# Substitutions in a minibinder against a Flavobacterium lipocalin-like protein

The target was a lipocalin-like domain-containing protein from Flavobacterium.

Target sequence: MKKSIFMLAGIALVACSKKEDSTPTTPEVSVVGKWQKQNVTVTSGKDGSKISEKITTACERNGFIEFTMEKKVTTESYYTQIVNQVESCVKESSSTISSYEYDNGTKKLTVIRPNKTVTVTVEKISSTELELSYTDSDKNNDGVLDKTVEYYIKK

Starting minibinder: MSEEDRALIDEIFAYIADDREYEEAYRHYKDKLRDPRILRALRYVARERGGRELRFYEYVLKRQ

Modelled complex:
Amino acid sequence: MKKSIFMLAGIALVACSKKEDSTPTTPEVSVVGKWQKQNVTVTSGKDGSKISEKITTACERNGFIEFTMEKKVTTESYYTQIVNQVESCVKESSSTISSYEYDNGTKKLTVIRPNKTVTVTVEKISSTELELSYTDSDKNNDGVLDKTVEYYIKK
Amino acid sequence: MSEEDRALIDEIFAYIADDREYEEAYRHYKDKLRDPRILRALRYVARERGGRELRFYEYVLKRQ
Repeated sequence: MKKSIFMLAGIALVACSKKEDSTPTTPEVSVVGKWQKQNVTVTSGKDGSKISEKITTACERNGFIEFTMEKKVTTESYYTQIVNQVESCVKESSSTISSYEYDNGTKKLTVIRPNKTVTVTVEKISSTELELSYTDSDKNNDGVLDKTVEYYIKK
Repeated sequence: MSEEDRALIDEIFAYIADDREYEEAYRHYKDKLRDPRILRALRYVARERGGRELRFYEYVLKRQ
């Protein structure tokens, strides 16, 4: 078994071990928490160039994605609605409680929802930051799926 | 609307957690969404809920 030591900003953490058989010093690396999206980038799958960046609005920052210790995930999202030239920040209607699994060895986060499973890659995780990526669209129409990265901070 | 139709509409909307999923959801449910009765049921529920559900209904109209 491989032992891993993670360094946090300004603090070195050493997680240990157990017995023999096994053994690690293991800092707990966990997606558990409530996360607020800050921005989303899209880069070309063909050459890695930046295609776009969207910074979340103040309205959208009222939302979160939450991963619980019970392996559940919930989301709360907001959108700006304009009706008769009046702008308001409106919560999206109901969400479904889903299950998740995270494999730190592969960095794959799998969300299991009714009738579909979605797998994303955890590019970065710390006590304050979470970065999730996926490749599911061809935004620049060059025939190669692009990489989307969502950037989160802990709420 | 029938119980079966409402259950299908609820399933369709539960399939979508993010606006980026509209194309996949449309492909997944396309054969059902071409049925005018189902499309009317989708409209009814989408207009009641607003938001993402209404935007998905508008996406479907644009593609059909």

All structures and binding effects described here were predicted by computation, and none was measured.

## Step 1: glutamate 11 to arginine, arginine 20 to asparagine

Predicted affinity decreased when binder glutamate 11 was changed to arginine and arginine 20 to asparagine. In helix 1, Glu11 had rested against target Asn115, which Arg11 only grazed. In helix 2, Arg20 had formed a salt bridge with target Glu150 and packed and hydrogen-bonded with Tyr134. The shorter, neutral Asn20 kept none of these interactions. Either loss could have contributed, and the starting sequence remained the working design.

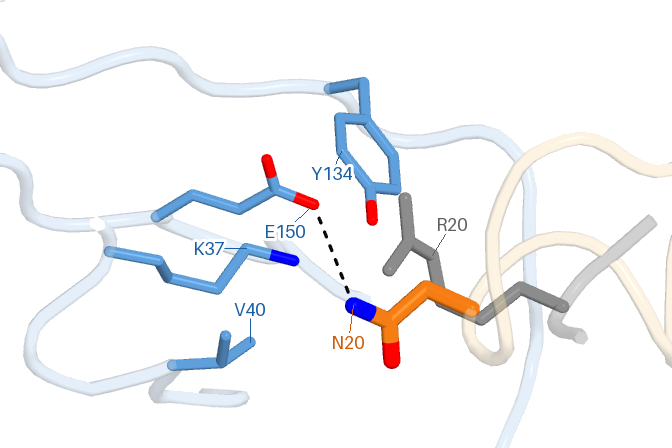
Binder arginine 20 (old side chain, gray) to asparagine (new, orange), with target Lys37, Val40, Tyr134 and Glu150 (blue). In every panel, a dashed line is a polar contact in that particular model; a bond that most other predictions lack is treated as absent in the text.

## Step 2: arginine 55 to leucine

Changing binder arginine 55 to leucine was predicted to be severely damaging, and no reliable pose emerged. From helix 4, Arg55 had formed a salt bridge with Glu92 in a target loop. Leucine cannot pair with a carboxylate, which suggested that this bridge helped anchor the binder.

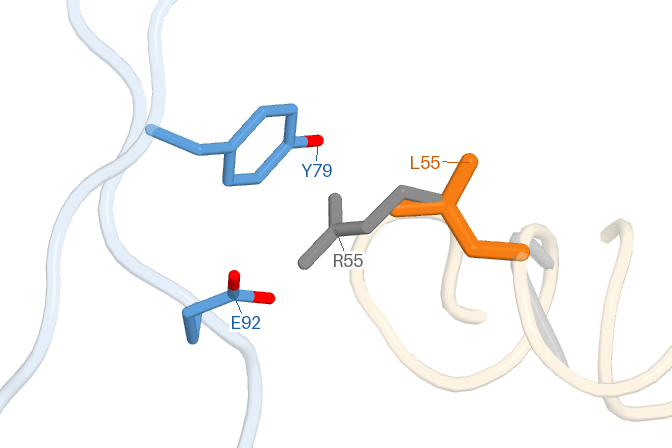
Arginine 55 to leucine, overlaid on the earlier pose, with target Tyr79 and Glu92.

## Step 3: arginine 52 to glutamine

The substitution of binder arginine 52 to glutamine gave a large predicted loss and left the binder's placement uncertain. Arg52, also in helix 4, had lain against target Glu92 and made a backbone hydrogen bond to it. Glutamine retains the backbone groups, so the loss probably reflected its shorter reach or missing charge.

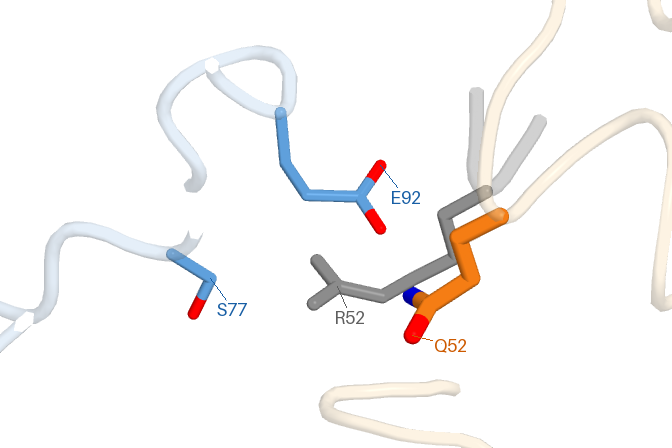
Arginine 52 to glutamine, with target Ser77 and Glu92.

## Step 4: glutamate 53 to lysine

Binder glutamate 53 to lysine was computed to be highly unfavorable, with no dependable binding arrangement. Glu53 in helix 4 had hydrogen-bonded to target Ser93 while sitting near the like-charged Glu92. Reversing the charge should have relieved that repulsion, so the hydrogen bond, or the charge balance within this arginine-rich helix, may have mattered more.

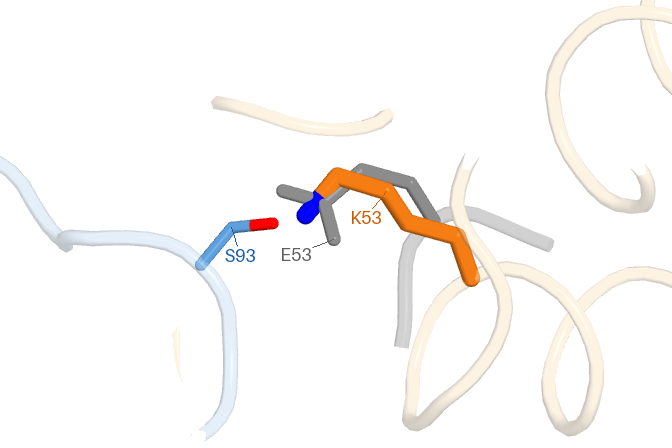
Glutamate 53 to lysine, with target Ser93.

## Step 5: alanine 17 to glutamate, arginine 20 to tryptophan

Together, binder alanine 17 to glutamate and arginine 20 to tryptophan were predicted to be advantageous, and the variant became the working design. Ala17, in the loop before helix 2, had only brushed target Arg113. Glu17 formed a salt bridge with it, packed against target Ser95 and hydrogen-bonded to the backbone of Thr96.

Trp20 gave up the polar bonds of Arg20 and settled against target Ile65, Val111, Val120, Leu132 and Tyr134, a hydrophobic strand surface suited to a broad aromatic ring. The pose shifted, bringing binder Glu21 onto target Val118, while binder Glu24 exchanged its salt bridge with target Lys116 for packing. The gain could not be apportioned between the substitutions.

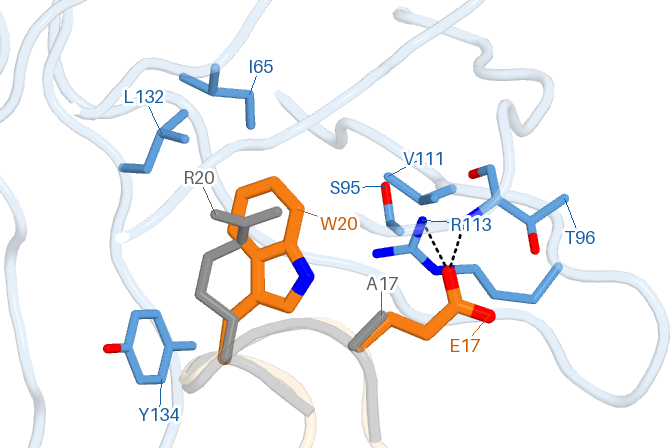
Arginine 20 to tryptophan and alanine 17 to glutamate, with the old binder overlaid on the new pose and target Ile65, Ser95, Thr96, Val111, Arg113, Leu132 and Tyr134.

## Step 6: tyrosine 15 to isoleucine, arginine 63 to tyrosine

Predicted affinity decreased sharply with binder tyrosine 15 to isoleucine and arginine 63 to tyrosine, and no trustworthy pose was found. Tyr15 in helix 1 had packed against target Asn115 and Lys116, with a backbone hydrogen bond to the latter. Arg63, ending helix 4, had rested on target Leu145. Either change in shape could have disturbed this packing.

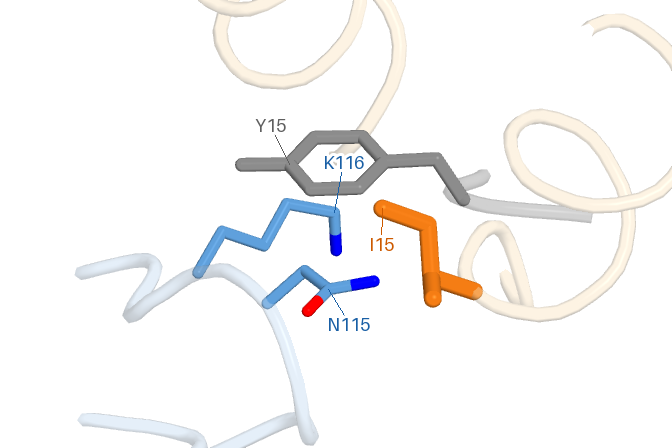
Tyrosine 15 to isoleucine, with target Asn115 and Lys116.

## Step 7: aspartate 18 to serine, tyrosine 59 to arginine

A large predicted loss followed from binder aspartate 18 to serine combined with tyrosine 59 to arginine. Loop residue 18 made only marginal contact before and after. In helix 4, Tyr59 had packed against target Asp136 and Ser137. Arg59 formed a salt bridge with Asp136 but approached the positive target Lys139, and binder Arg63 left target Leu145. Repulsion may have outweighed the new bridge, although removing the Asp18 charge could also have contributed.

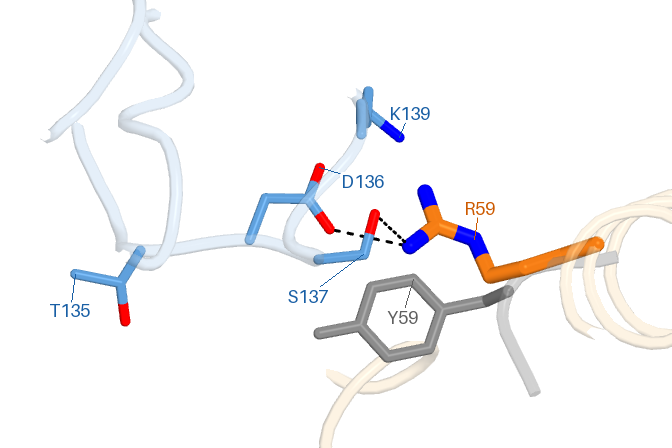
Tyrosine 59 to arginine, with target Thr135, Asp136, Ser137 and Lys139.

## Step 8: tryptophan 20 to aspartate, arginine 52 to lysine

Pairing binder tryptophan 20 to aspartate with arginine 52 to lysine was computed to be strongly unfavorable. The small, charged Asp20 made no lasting contact in place of the tryptophan's hydrophobic packing, and the pose shifted. Lys52 stayed on target Glu92 but lacked the hydrogen bond to target Ser77 that Arg52 made in the working design. Both losses were plausible causes.

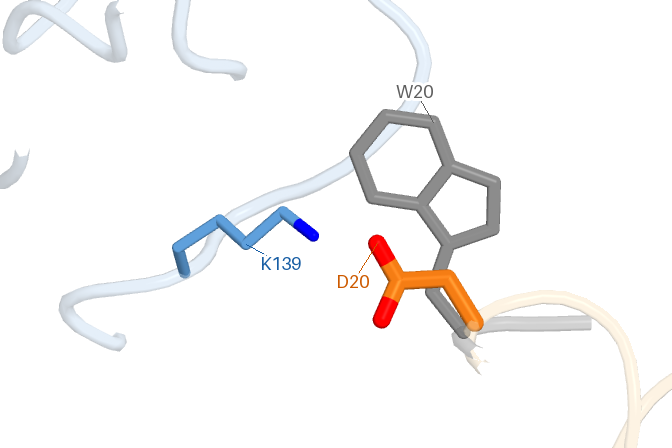
Tryptophan 20 to aspartate, with the old binder overlaid on the new pose and target Lys139.

## Step 9: aspartate 19 to valine

Binder aspartate 19 to valine was predicted to be very damaging, leaving no credible pose. The only notable interaction of Asp19 had been its proximity to the like-charged target Glu150, so the contacts did not explain the result. Aspartate often stabilizes the start of a helix, and valine may have unsettled helix 2 beside Trp20.

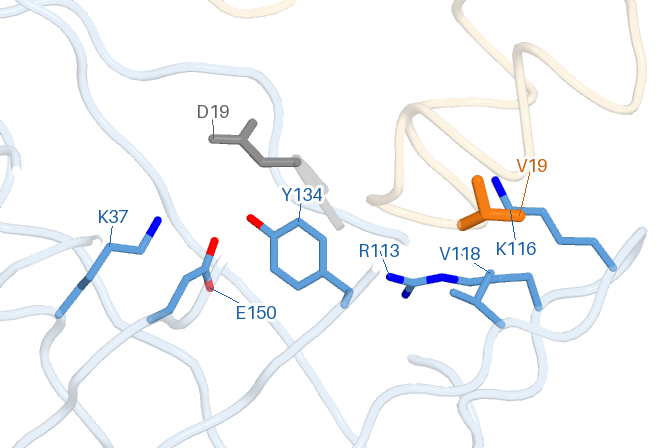
Aspartate 19 to valine, overlaid on the earlier pose, with target Lys37, Arg113, Lys116, Val118, Tyr134 and Glu150.

## Step 10: tryptophan 20 to aspartate

On its own, binder tryptophan 20 to aspartate produced a large predicted loss. Asp20 again failed to engage the target's hydrophobic patch. The pose shifted, and binder Glu21 came off target Val118, while binder Glu24 regained its salt bridge with target Lys116. This substitution was thus sufficient for a loss like that in step 8, probably because a carboxylate cannot replace a ring against nonpolar side chains.

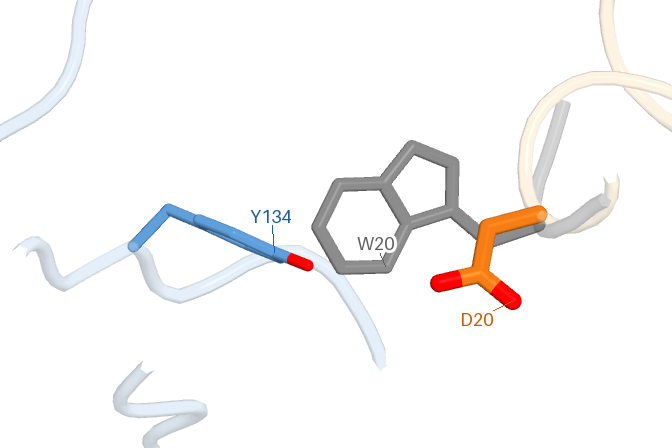
Tryptophan 20 to aspartate, with the old binder overlaid on the new pose and target Tyr134.

## Step 11: arginine 55 to histidine

With binder arginine 55 changed to histidine, predicted affinity decreased steeply. His55 lost the salt bridge to target Glu92 and found no stable partner. Histidine is shorter and mostly uncharged at neutral pH, so this result, like that for leucine, pointed to a need for a long, positive side chain.

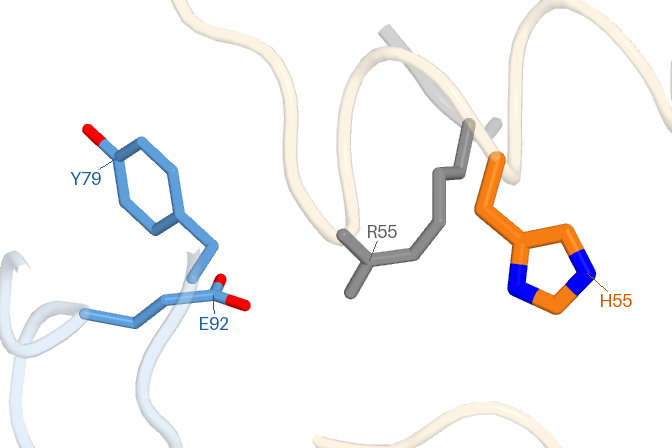
Arginine 55 to histidine, with target Tyr79 and Glu92.

## Step 12: aspartate 19 to glutamate, arginine 63 to tryptophan

The combination of binder aspartate 19 to glutamate and arginine 63 to tryptophan was computed to be highly unfavorable, and the complex could not be modelled reliably. Glu19 preserved the negative charge near target Glu150 but lengthened the side chain. Trp63 put a rigid ring where flexible arginine had lain on target Leu145. Their effects could not be separated.

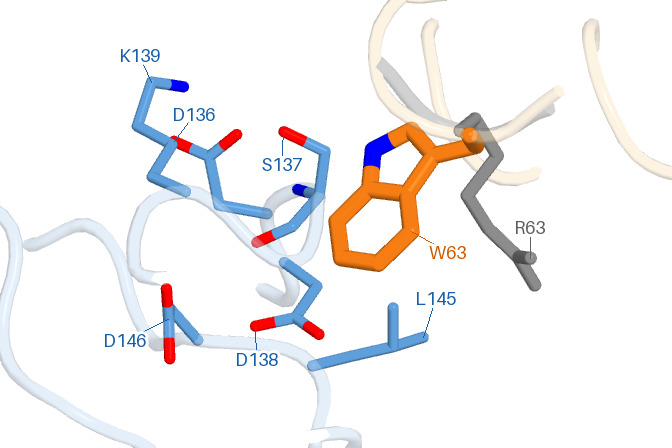
Arginine 63 to tryptophan, overlaid on the earlier pose, with target Asp136, Ser137, Asp138, Lys139, Leu145 and Asp146.

## Step 13: tyrosine 59 to asparagine, lysine 62 to threonine

Binder tyrosine 59 to asparagine and lysine 62 to threonine were predicted to be tolerated, with essentially no change, and were not carried forward. Asn59 lost the tyrosine's packing on target Asp136 and Ser137, and Thr62 lost the lysine's packing on target Ser137 and Lys139. These helix 4 contacts appeared dispensable, although new packing of binder Glu23 on target Asp136 and binder Trp20 on target Val118 may have compensated.

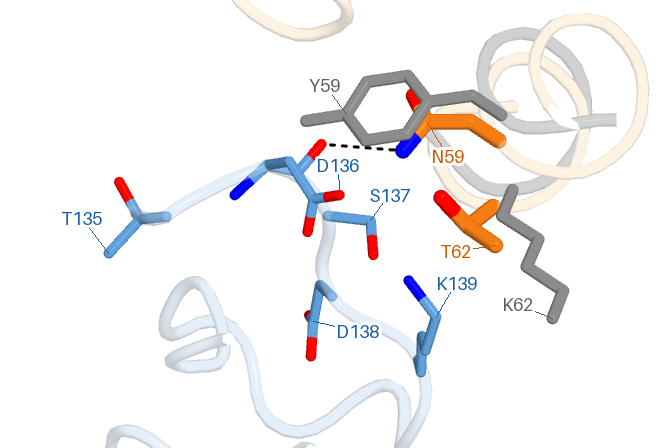
Lysine 62 to threonine and tyrosine 59 to asparagine, with target Thr135, Asp136, Ser137, Asp138 and Lys139.

## Step 14: tyrosine 15 to tryptophan

Enlarging binder tyrosine 15 to tryptophan brought a predicted loss. Trp15 kept the packing and backbone hydrogen bond with target Lys116 but no longer lay against Asn115, and binder Glu24 also left Lys116. The larger ring apparently fitted this part of the target less well.

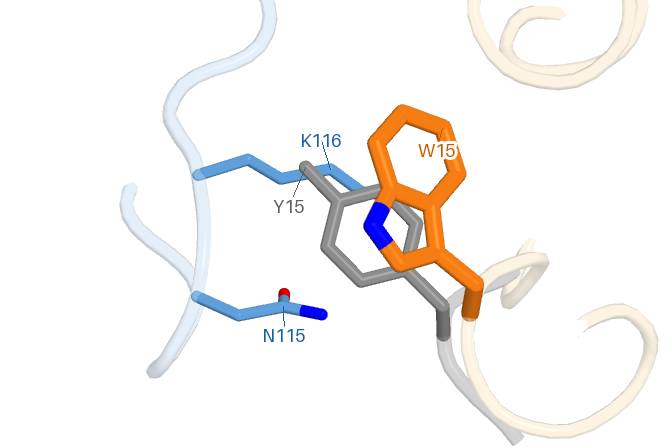
Tyrosine 15 to tryptophan, with target Asn115 and Lys116.

## Step 15: aspartate 19 to proline, arginine 52 to valine

Binder aspartate 19 to proline with arginine 52 to valine was predicted to be severely damaging, and the docking position was unresolved. Proline constrained the backbone at the start of helix 2, while valine lacked the length and polarity with which Arg52 had engaged target Ser77 and Glu92. Both positions had already proved sensitive, so either could have been responsible.

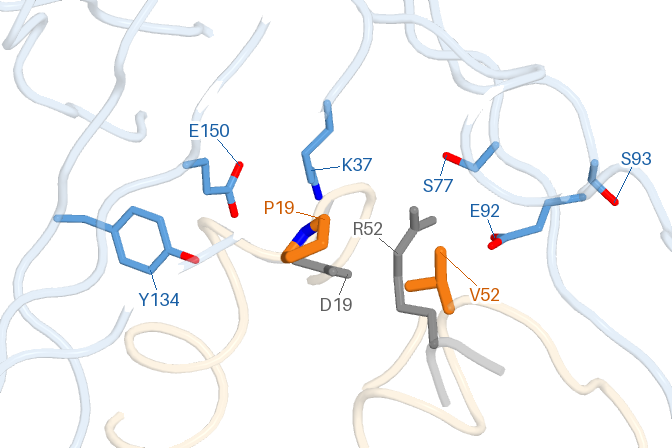
Arginine 52 to valine and aspartate 19 to proline, with target Lys37, Ser77, Glu92, Ser93, Tyr134 and Glu150.

## Step 16: arginine 63 to histidine

Changing binder arginine 63 to histidine was computed to be unfavorable. His63 left target Leu145 to pack and hydrogen-bond with target Ser137, from which binder Tyr59 withdrew. The Leu145 contact had also disappeared without penalty in step 13, so its loss alone did not explain the outcome.

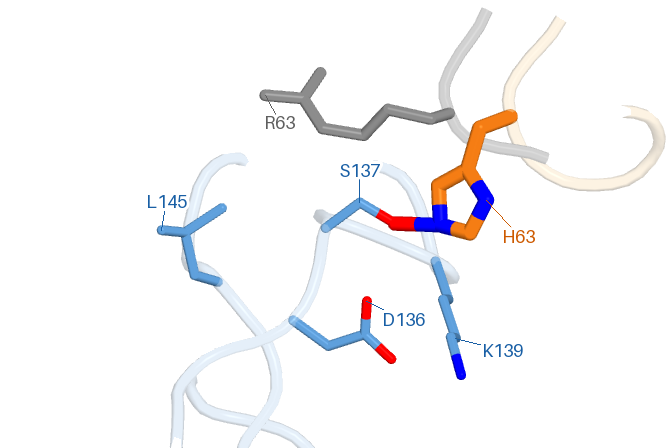
Arginine 63 to histidine, with target Asp136, Ser137, Lys139 and Leu145.

## Step 17: arginine 52 to lysine

Predicted affinity decreased for binder arginine 52 to lysine alone. Lys52 kept the packing and backbone hydrogen bond with target Glu92 but lost the bond to target Ser77. Elsewhere, binder Asp18 replaced Glu17 as a salt-bridge partner of target Arg113. Positive charge alone seemed insufficient, with arginine's guanidinium group probably supplying useful reach and hydrogen bonding.

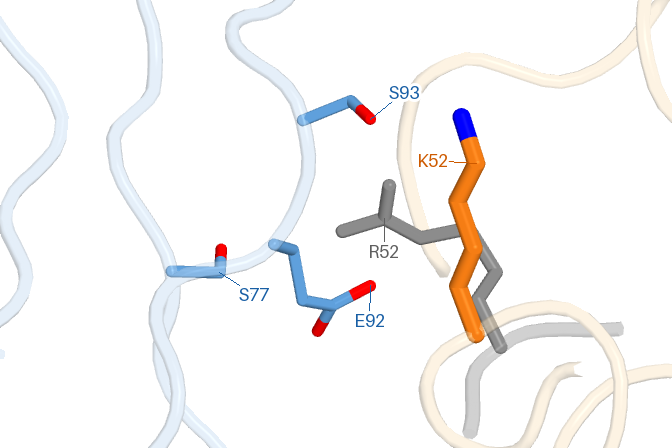
Arginine 52 to lysine, with target Ser77, Glu92 and Ser93.

## Step 18: glutamate 24 to threonine

Binder glutamate 24 to threonine gave a predicted gain and was adopted into the working design. Glu24 in helix 2 had packed against target Lys116 without forming a salt bridge. Thr24 kept that packing and added target Val118, a nonpolar partner suited to its methyl group. Binder Asp18 and Trp20 also settled against target Thr75, and binder Glu21 against target Arg113, suggesting that the smaller residue let the helix sit closer.

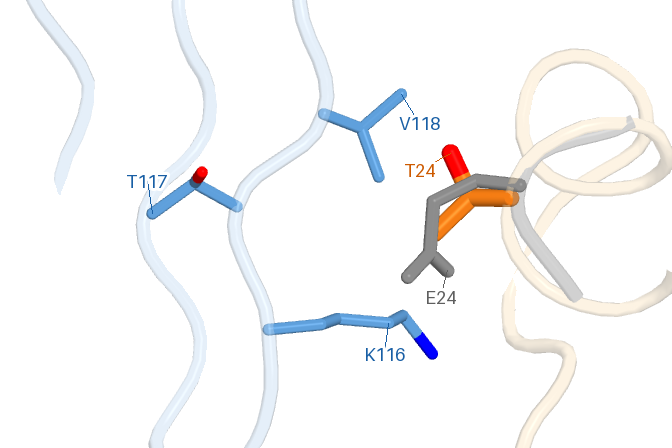
Glutamate 24 to threonine, with target Lys116, Thr117 and Val118.

## The final design

The best design carried alanine 17 to glutamate, arginine 20 to tryptophan and glutamate 24 to threonine. Its interface was modelled with confidence, and it represented a large predicted gain over the start.

Final minibinder: MSEEDRALIDEIFAYIEDDWEYETAYRHYKDKLRDPRILRALRYVARERGGRELRFYEYVLKRQ

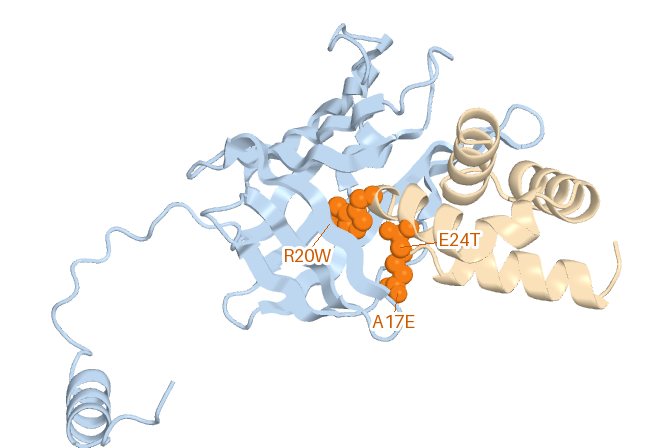
The final complex, with the target in pale blue, the binder in pale orange and the side chains that differ from the start as orange spheres.

## What the predictions favored

Around binder helix 2, the predictions favored a large aromatic residue at position 20, covering target Ile65, Val111, Val120, Leu132 and Tyr134. Beside it, the best design placed Glu17 and Glu21 against the target's positive Arg113, with Glu21 also bridging to Lys116. Compact threonine was preferred at binder position 24, against target Val118, and tyrosine at 15, against target Asn115 and Lys116.

In helix 4, the predictions favored arginines at 52 and 55 around target Glu92, and arginine over histidine at 63. Binder positions 59 and 62 together accepted smaller, neutral polar residues.

The changes to avoid were a small acidic residue at binder position 20, any shortening of Arg52 or Arg55, and the tested replacements of Asp19 and Glu53. These last residues lay near like charges on the target, yet substitutions that removed the apparent repulsion brought large predicted losses.